Target, EEF1A lysine methyltransferase 3 (possibly one domain of it): MASSRPDPEPEPESVFPREVRLFTDSYSESSRFCFCGHELSITQNFGSRLGVAARVWDAALSLCNFFESQNVDFRGKKVIELGAGTGIVGILAALQGGDVTITDLPLVLEQIQENVRANVPSGGRAKVCALSWGMDQHGFPGNYDLVLGADIVYLEPTFPLLLGTLQHLCGPHGTIYLASKMREEHGTESFFQHFLPQHFQLELAQRDEDANVNIYRARHREGRPARHHPSC

Starting binder, a nanobody: QVQLVESGGGLVQAGGSLRLSCAASGFTVSEESMYWYRQAPGKEREWVAAIFSRGDSTEYADSVKGRFTISRDNAKNTVYLQMNSLKPEDTAVYYCYVYDDDFYWGQGTQVTVSA

Folding the sequences together gives this model.
């Protein structure tokens, strides 16, 4: 069951977040993760500069495990990842044969690029681009087969913008996978109960009770014509 | 061409009320989810209220629940924000927002709540 999770690191006695380290507030750690027969080496650049984008979260690991256990088919698919953080989910999709665009805010892109270079062969199918929801998504085609997000539903002011971004990016036959830790204080439940269903047919694909992570699968509602996106 | 034009802002004393309007053109307000945002000086723009295309259900930010009501008048193609029990903390420029094949924001209307 948990074979896709990283081994308990022989990390020494570091049982605490890095904010209690002496006089450095930032540092890098590399961890190994194994999914779908791939060994990924993911660098996490801890520090206030990247904030929450610096680390691999439970929702990202749950989504990777879900792709492995359900044999989700990435071969020949046009894939975009939103709010990628370290990029681990998008990197896995690329290793599984997807044509992947991995996105986050401009500040995060260097970390993602570092992880792509470490894990995806040169000439590979992973590119890294800035995408700010509600701002510049029209620079991206509206025909993605898969739209991925792990733990990106946690800031209520972004919910309408994220929804509009999903509407723009997801092709008429595309599938959206969103893995989220279900934190009551962030309004995450409301996004899946009240925002996303307004425009998508939604189902709970998996719940991990121990990690408190839900994985939702969403598609455009049947009978609704896809909007034209001439910029693609 | 989609346009959103807000109006109804002004100066009001704490405890007072205002109704903001967002007149829409280029699309039908009943077919899209519509939103109000606000931006106080020196702060990031924050979401205030939503009225959804399906079933006219609504959602509100915690800071305004019970005081603000979003609604729409389909005959006028207009979305409203009724703001009651106003507080100085509600002072901001108020914007309406919609996604309809692209993102559209209005120019905003100023609301100032004096102590």
């Amino acid at each position: 069951m948990a074979s896709s999770r990283p081994d308990p690191e022989p990390e020494p006695e570091s049982v605490f977040p890095r904010e209690v380290r002496l006089f450095t507030d930032s540092y890098s750690e590399s961890s190994r993760f194994c999914f779908c027969g791939h060994e990924l080496s993911i660098t996490q650049n801890f520090g206030s500069r990247l904030g929450v984008a610096a680390r691999v979260w439970d929702a990202a690991l749950s989504l990777c495990n879900f792709f492995e256990s359900q044999n989700v088919d990435f071969r020949g698919k046009k894939v975009i990842e939103l709010g990628a953080g370290t990029g681990i989910v998008g990197i896995l999709a690329a290793l599984q044969g997807g044509d992947v665009t991995i996105t986050d805010l401009p500040l995060v892109l260097e970390q993602i690029q570092e992880n792509v270079r470490a894990n995806v062969p040169s000439g590979g199918r992973a590119k890294v681009c800035a995408l700010s929801w509600g701002m510049d998504q029209h620079g991206f085609p509206g025909n993605y087969d898969l739209v991925l997000g792990a733990d990106i539903v946690y800031l209520e002011p972004t919910f309408p913008l994220l929804l509009g971004t999903l509407q723009h990016l997801c092709g008429p036959h595309g599938t959206i996978y969103l893995a989220s830790k279900m934190r009551e204080e962030h309004g995450t439940e409301s996004f899946f109960q009240h925002f996303l269903p307004q425009h998508f047919q939604l189902e709970l694909a998996q719940r991990d009770e121990d990690a408190n992570v839900n994985i939702y699968r969403a598609r455009h509602r049947e009978g609704r014509p896809a909007r034209h996106h001439p910029s693609c | 061409q989609v346009q959103l034009v807000e109006s109804g802002g002004g100066l009001v004393q704490a405890g007072g009320s205002l109704r903001l309007s967002c007149a829409a053109s280029g699309f039908t307000v009943s077919e899209e989810s519509m939103y109000w945002y606000r931006q106080a000086p020196g702060k990031e723009r924050e979401w205030v209220a939503a009225i959804f295309s399906r079933g006219d259900s609504t959602e509100y930010a915690d800071s305004v629940k019970g005081r603000f009501t979003i609604s729409r008048d389909n005959a006028k193609n207009t979305v409203y924000l009724q703001m009651n029990s106003l507080k100085p903390e509600d002072t901001a420029v108020y914007y309406c927002y919609v996604y309809d094949d692209d993102f559209y924001w209005g120019q905003g209307t100023q609301v100032t709540v004096s102590a």

All structures and outcomes here were computed by a structure prediction model; no assay measured any binding. Residues are numbered sequentially along each chain shown, not by an antibody scheme.

The site on the target is built mostly from helices. P157, P160, L161 and F195 offer an apolar surface. Around it lie polar side chains, Q137, Q167, H194, Q198 and H199, and two loop arginines, R221 and R227, bring positive charge to the edge. The starting binder met this surface with all three of its variable loops (CDR1 to CDR3) and part of its framework. In CDR1, E32 formed a salt bridge with R227, and Y35 lay against P160 and F195. In CDR2, F52 packed on H194, F195 and Q198, while E59 hydrogen-bonded to H194. In CDR3, Y97, Y99 and F103 covered the ground from P160 to H168. Each mutant below was compared with the parent, the best design up to that point.

### D100S

Position 100 lies in CDR3. In the parent, the aspartate made only slight contact with the target's R227. The substitution put a small, neutral serine there.

If D100S were made, binding of this binder to the target would probably be improved. The mutant became the new parent. S100 touched R227 as lightly as D100 had, while Y35 lost its contact with F195 and F52 its contact with H194. The contacts do not explain the gain, since an acid near an arginine would ordinarily be expected to help.

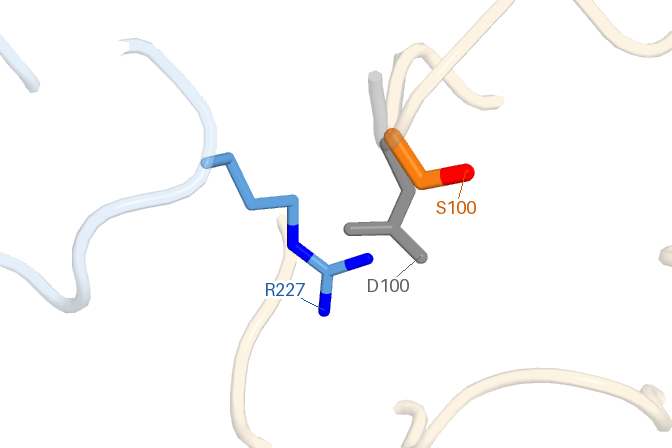
D100S beside the target's R227, with the old side chain in gray, the new one in orange and the target in blue. These views use one predicted model apiece and draw its polar contacts as dashes; only those that persist from model to model count as bonds in the text.

### Y99L

Y99, also in CDR3, packed on the target's G164, Q167 and H168, and its side chain hydrogen-bonded to the backbone of H168. Leucine is apolar and has no ring.

If Y99L is introduced into the binder, binding to the target is predicted to weaken greatly. The parent was kept. The model no longer settled on a placement for the binder, so there were no new contacts to read. The loss of both the ring and the hydroxyl is a likely reason.

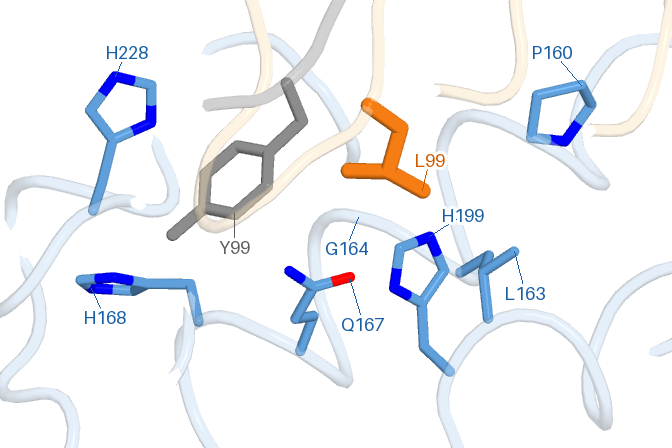
Y99L near the target's G164, Q167 and H168.

### G55E + Y97M

G55, in CDR2, had no steady contact with the target. Y97, in CDR3, packed on P160 and L161. This mutant placed glutamate at 55 and methionine at 97.

G55E + Y97M left the predicted hold of the binder on the target tighter than the parent's, and both substitutions were carried forward. E55 still made no steady contact, and M97 only grazed P160 and L161. Elsewhere, F103 now packed on L161, F52 regained H194, and D102 hydrogen-bonded to Q137. In exchange, Y37 and W105 lost L161, and Y99 lost H168. Perhaps the slimmer methionine let F103 reach L161, but the two substitutions were not separated.

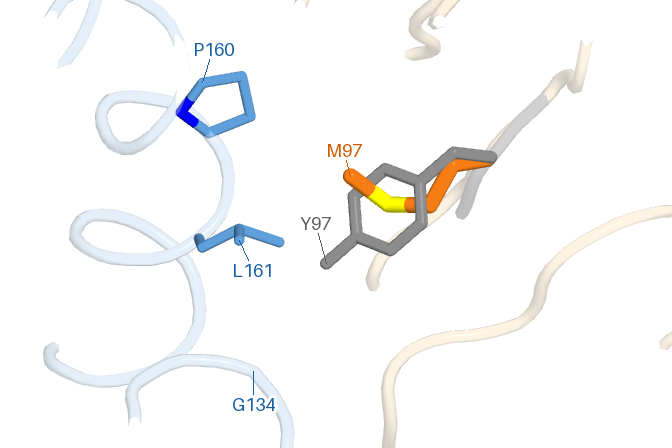
Y97M near the target's G134, P160 and L161.

### S33D

S33, in CDR1, made only slight contact with the target's Q198 and H199. The substitution replaced its short hydroxyl side chain with an acid.

If S33D were made, binding of this binder to the target would probably be much improved. The mutant became the parent. D33 formed a hydrogen bond with H199, although F52 again lost H194. A carboxylate is a good polar partner for histidine, more so if the histidine is protonated, which probably accounts for some of the gain.

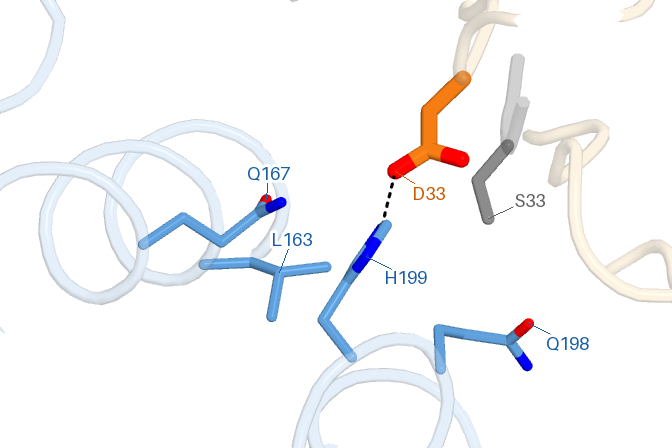
S33D near the target's Q198 and H199.

### Y35S

Y35, in CDR1, packed on the target's P160, near the middle of the apolar surface. Serine is much smaller and has no ring.

If Y35S is introduced into the binder, binding to the target is expected to weaken greatly. The parent stood. The model gave no dependable placement, and so no contacts to compare. Serine is probably too small to cover the proline as tyrosine did.

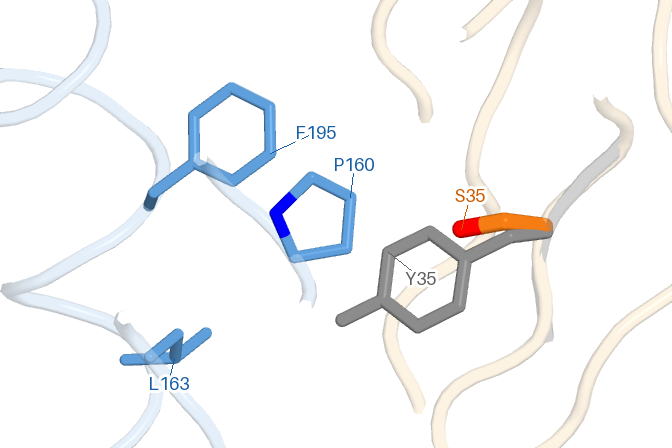
Y35S, laid onto the parent's pose, near the target's P160, L163 and F195.

### F103L

F103, in CDR3, packed on the target's G134, Q137, L161 and G164. Leucine is also apolar, but smaller and not aromatic.

F103L left the hold of the binder on the target, versus the parent, much looser by prediction, and it was not kept. L103 still packed on G134 and L161 but no longer on Q137 or G164. Y99 gained a hydrogen bond to Q137 as D102 lost its own, and Y99 also came away from Q167. New packing of D33 on H199 and R54 on R221 did not make up the difference. The likely reason is that leucine covers less surface than the phenyl ring.

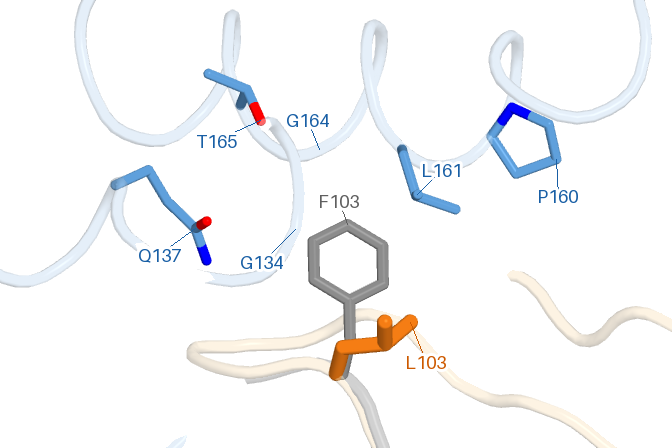
F103L near the target's G134, Q137, L161 and G164.

### Y35R

This mutant returned to Y35, which still packed on P160 in the parent. Arginine is long enough to reach the target but carries a positive charge.

If Y35R were made, binding of this binder to the target would probably be badly compromised. The parent was retained. Again the binder had no reliable predicted position. A charged side chain is a poor match for the apolar surface of P160, which may explain the result.

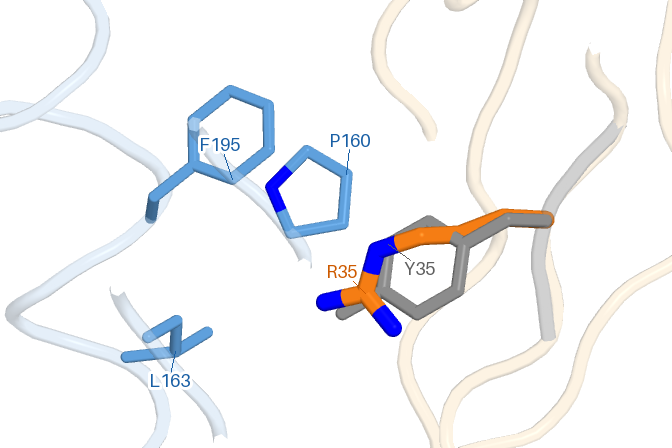
Y35R, laid onto the parent's pose, near the target's P160, L163 and F195.

### Y99S + S100N

In the parent, the side chain of Y99 hydrogen-bonded to the backbone of G164, and its ring packed on G164 and Q167. S100 had no steady contact. The mutant carried serine at 99 and asparagine at 100.

If Y99S + S100N is introduced into the binder, binding to the target is predicted to weaken greatly. The parent remained. The binder was now modelled in a different pose, with S99 just reaching the target's W57 and the backbone of N100 hydrogen-bonded to R55. Loss of the tyrosine ring may have loosened the original placement, but the pair cannot be split.

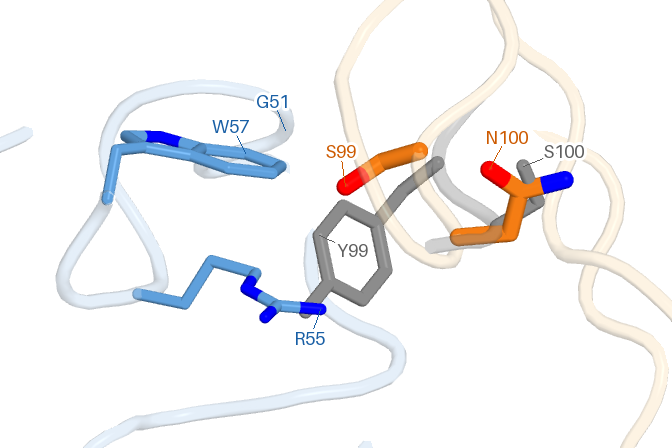
Y99S + S100N in the new pose, near the target's G51, R55 and W57.

### D33H + R54Y

D33, in CDR1, hydrogen-bonded to the target's H199. R54, in CDR2, packed on Q198 but sat close to R221, which has the same charge. The mutant placed histidine at 33 and tyrosine at 54.

D33H + R54Y left the computed hold of the binder on the target much looser than the parent's, and neither substitution was kept. No trustworthy pose emerged. Giving up the acid that faced H199 may have contributed, though the share of each substitution is unknown.

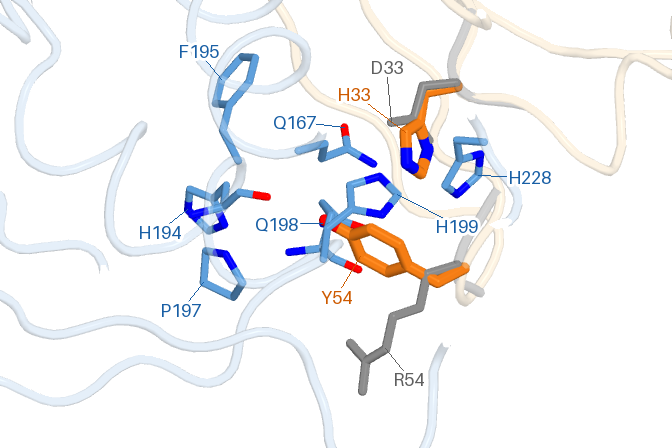
D33H + R54Y, laid onto the parent's pose, near the target's H194, Q198 and H199.

### Y35F

Y35 still packed on the target's P160. Phenylalanine keeps the aromatic ring and removes only the hydroxyl.

If Y35F were made, binding of this binder to the target would probably be severely compromised. The parent was unchanged. The model again found no firm placement. The hydroxyl therefore seems to matter, yet it had no recorded hydrogen bond to the target, so the contacts do not show why.

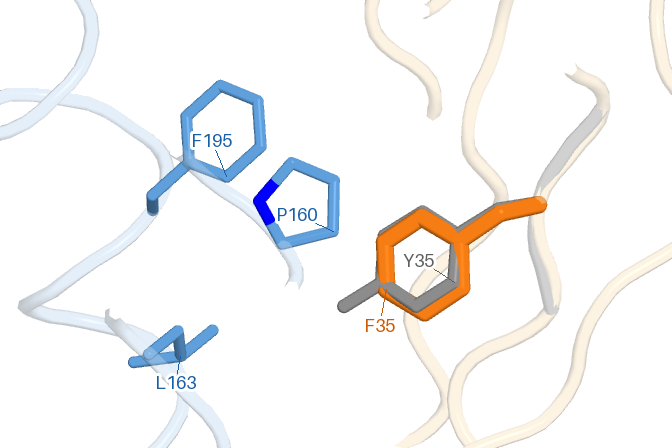
Y35F, laid onto the parent's pose, near the target's P160, L163 and F195.

### F52L

F52, in CDR2, packed on the target's F195 and Q198. Leucine is smaller and lacks the ring.

If F52L is introduced into the binder, binding to the target is expected to weaken greatly. The substitution was dropped. L52 kept Q198 but lost F195. Packing of D33 on H199 and W47 on P157, and a hydrogen bond from the backbone of R54 to Q198, were gained without rescuing the mutant. Loss of the contact between two aromatic rings is the probable cause.

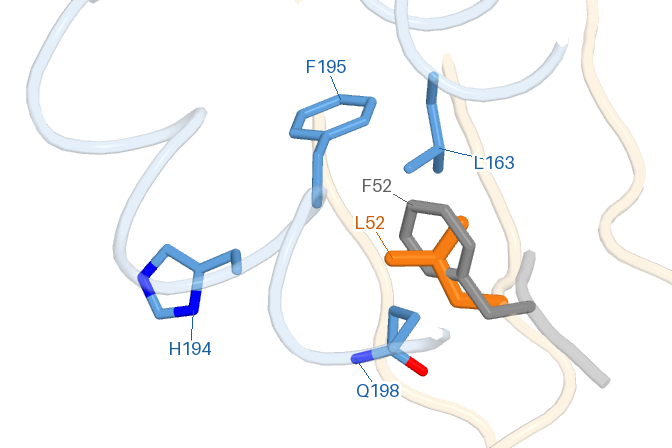
F52L near the target's H194, F195 and Q198.

### E59M

E59, in CDR2, both hydrogen-bonded to and packed on the target's H194. Methionine is of similar length but uncharged and apolar.

E59M left the predicted hold of the binder on the target looser than the parent's, and the parent was kept. M59 packed on H194 and also on F195, and D33 packed on H199, but the hydrogen bond to H194 was gone. Methionine's side chain could not replace that polar contact, a likely reason for the loss.

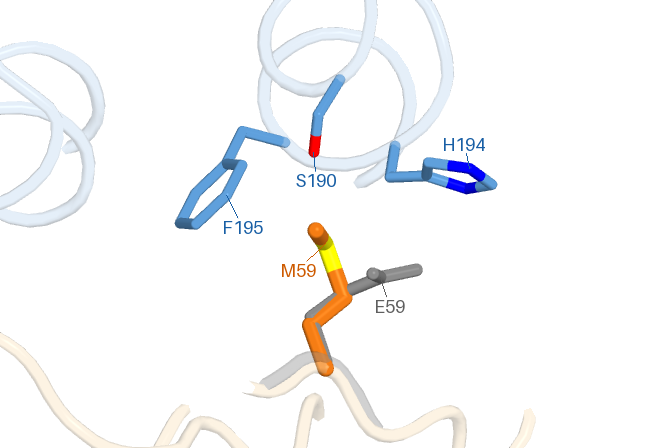
E59M near the target's S190, H194 and F195.

### Y99T + S100E

Y99 held G164 and Q167 as before, and S100 had no steady contact. This mutant combined threonine at 99 with glutamate at 100.

If Y99T + S100E were made, binding of this binder to the target would probably be compromised. The parent stayed in place. The binder was again predicted in a different pose, where T99 packed on the target's W57 and the backbone of E100 hydrogen-bonded to R55. Threonine, like serine, lacks the ring that lay on G164 and Q167, which may be why the original pose was lost.

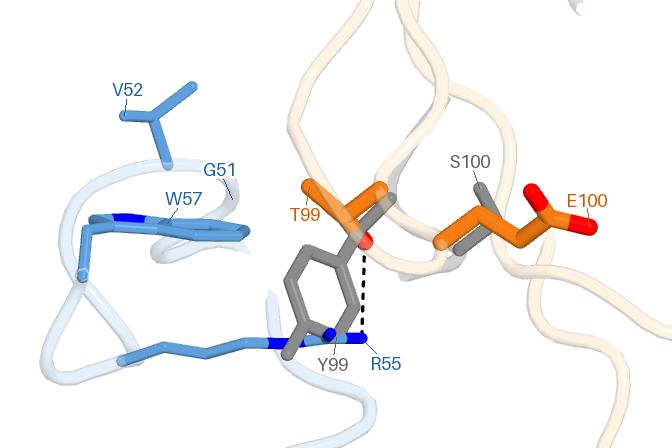
Y99T + S100E in the new pose, near the target's G51, V52, R55 and W57.

### R54D + D101M

R54 packed on the target's Q198, with the like charge of R221 nearby. D101, in CDR3, hydrogen-bonded to H138 through its backbone. The mutant placed aspartate at 54 and methionine at 101.

If R54D + D101M is introduced into the binder, binding to the target is predicted to weaken. Neither substitution was adopted. The pose shifted, D54 had no steady contact, and Y37 lost P157, although D33 gained packing on H199. M101 kept the backbone hydrogen bond. The shorter aspartate's loss of Q198 may have outweighed any relief from R221, but the substitutions were not tested apart.

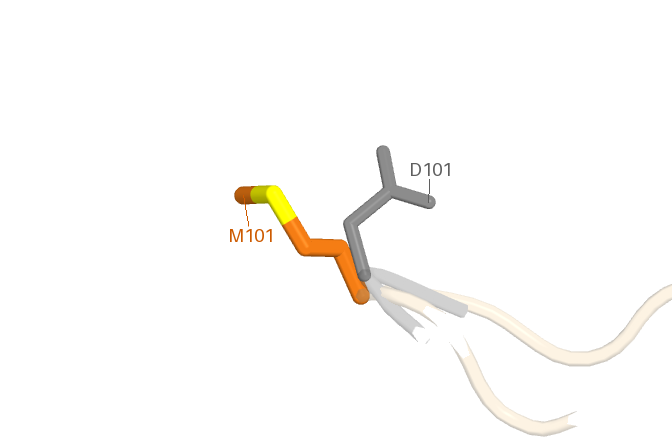
D101M in the new pose, with no target residue close enough to be drawn.

### S57N

S57, in CDR2, hydrogen-bonded to the target's Q198. Asparagine is larger and ends in an amide.

S57N left the modelled hold of the binder on the target, versus the parent, tighter, and it was carried forward. N57 kept the hydrogen bond to Q198, and D33 now packed on H199 as well. That packing had also appeared in weaker mutants, so the contacts do not clearly account for the gain.

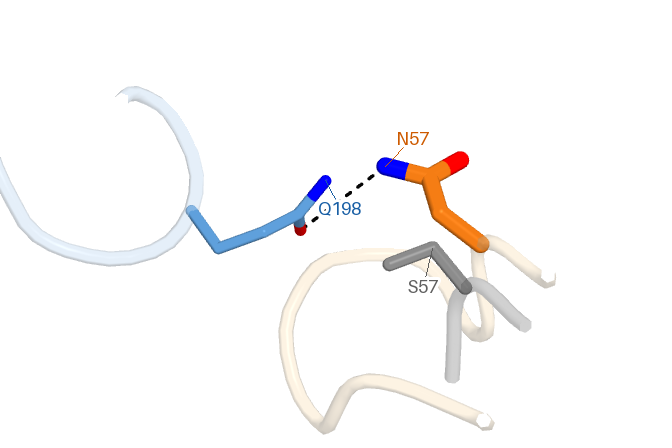
S57N near the target's Q198.

### What this site asks of a binder

The best design overall combined D100S, G55E, Y97M, S33D and S57N, and was predicted to bind far better than the starting binder.

Final binder: QVQLVESGGGLVQAGGSLRLSCAASGFTVSEEDMYWYRQAPGKEREWVAAIFSREDNTEYADSVKGRFTISRDNAKNTVYLQMNSLKPEDTAVYYCMVYSDDFYWGQGTQVTVSA

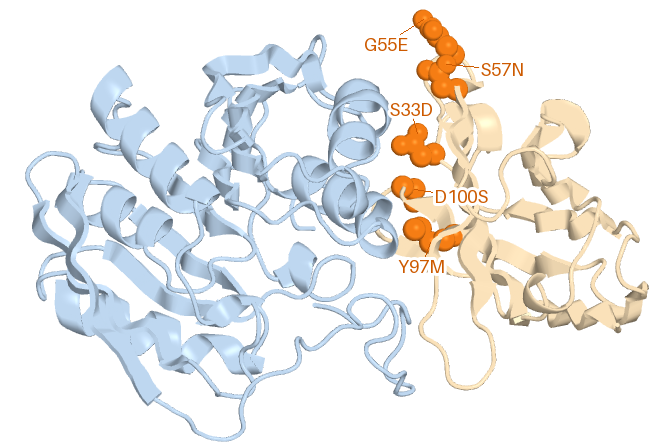
The whole final complex, with the target in pale blue, the binder in pale orange and the side chains that differ from the start as orange spheres.

The predictions favor aromatic side chains over the apolar center of the target. Position 35 was the strictest: serine, arginine and even phenylalanine all failed there, so tyrosine should be kept. Phenylalanine is favored at 52, against F195, and at 103, against L161 and its neighbors, since leucine fell well short at both. Tyrosine is favored at 99, over G164 and Q167. Leucine alone failed there, and serine and threonine did too, though each came with a change at 100.

Around that center, the target's histidines favor acids: aspartate at 33 for H199 and glutamate at 59 for H194. Asparagine at 57 suits Q198, and serine at 100 did better than aspartate for reasons the contacts leave open. Methionine at 97 and glutamate at 55 were favored only as a pair. Arginine at 54 is best left alone for now, as both of its replacements were tested alongside other substitutions. E32, paired with R227, was never varied.

What to avoid, by these predictions, is trimming the central rings, putting charge against P160, or trading the acid at 59 for an apolar side chain.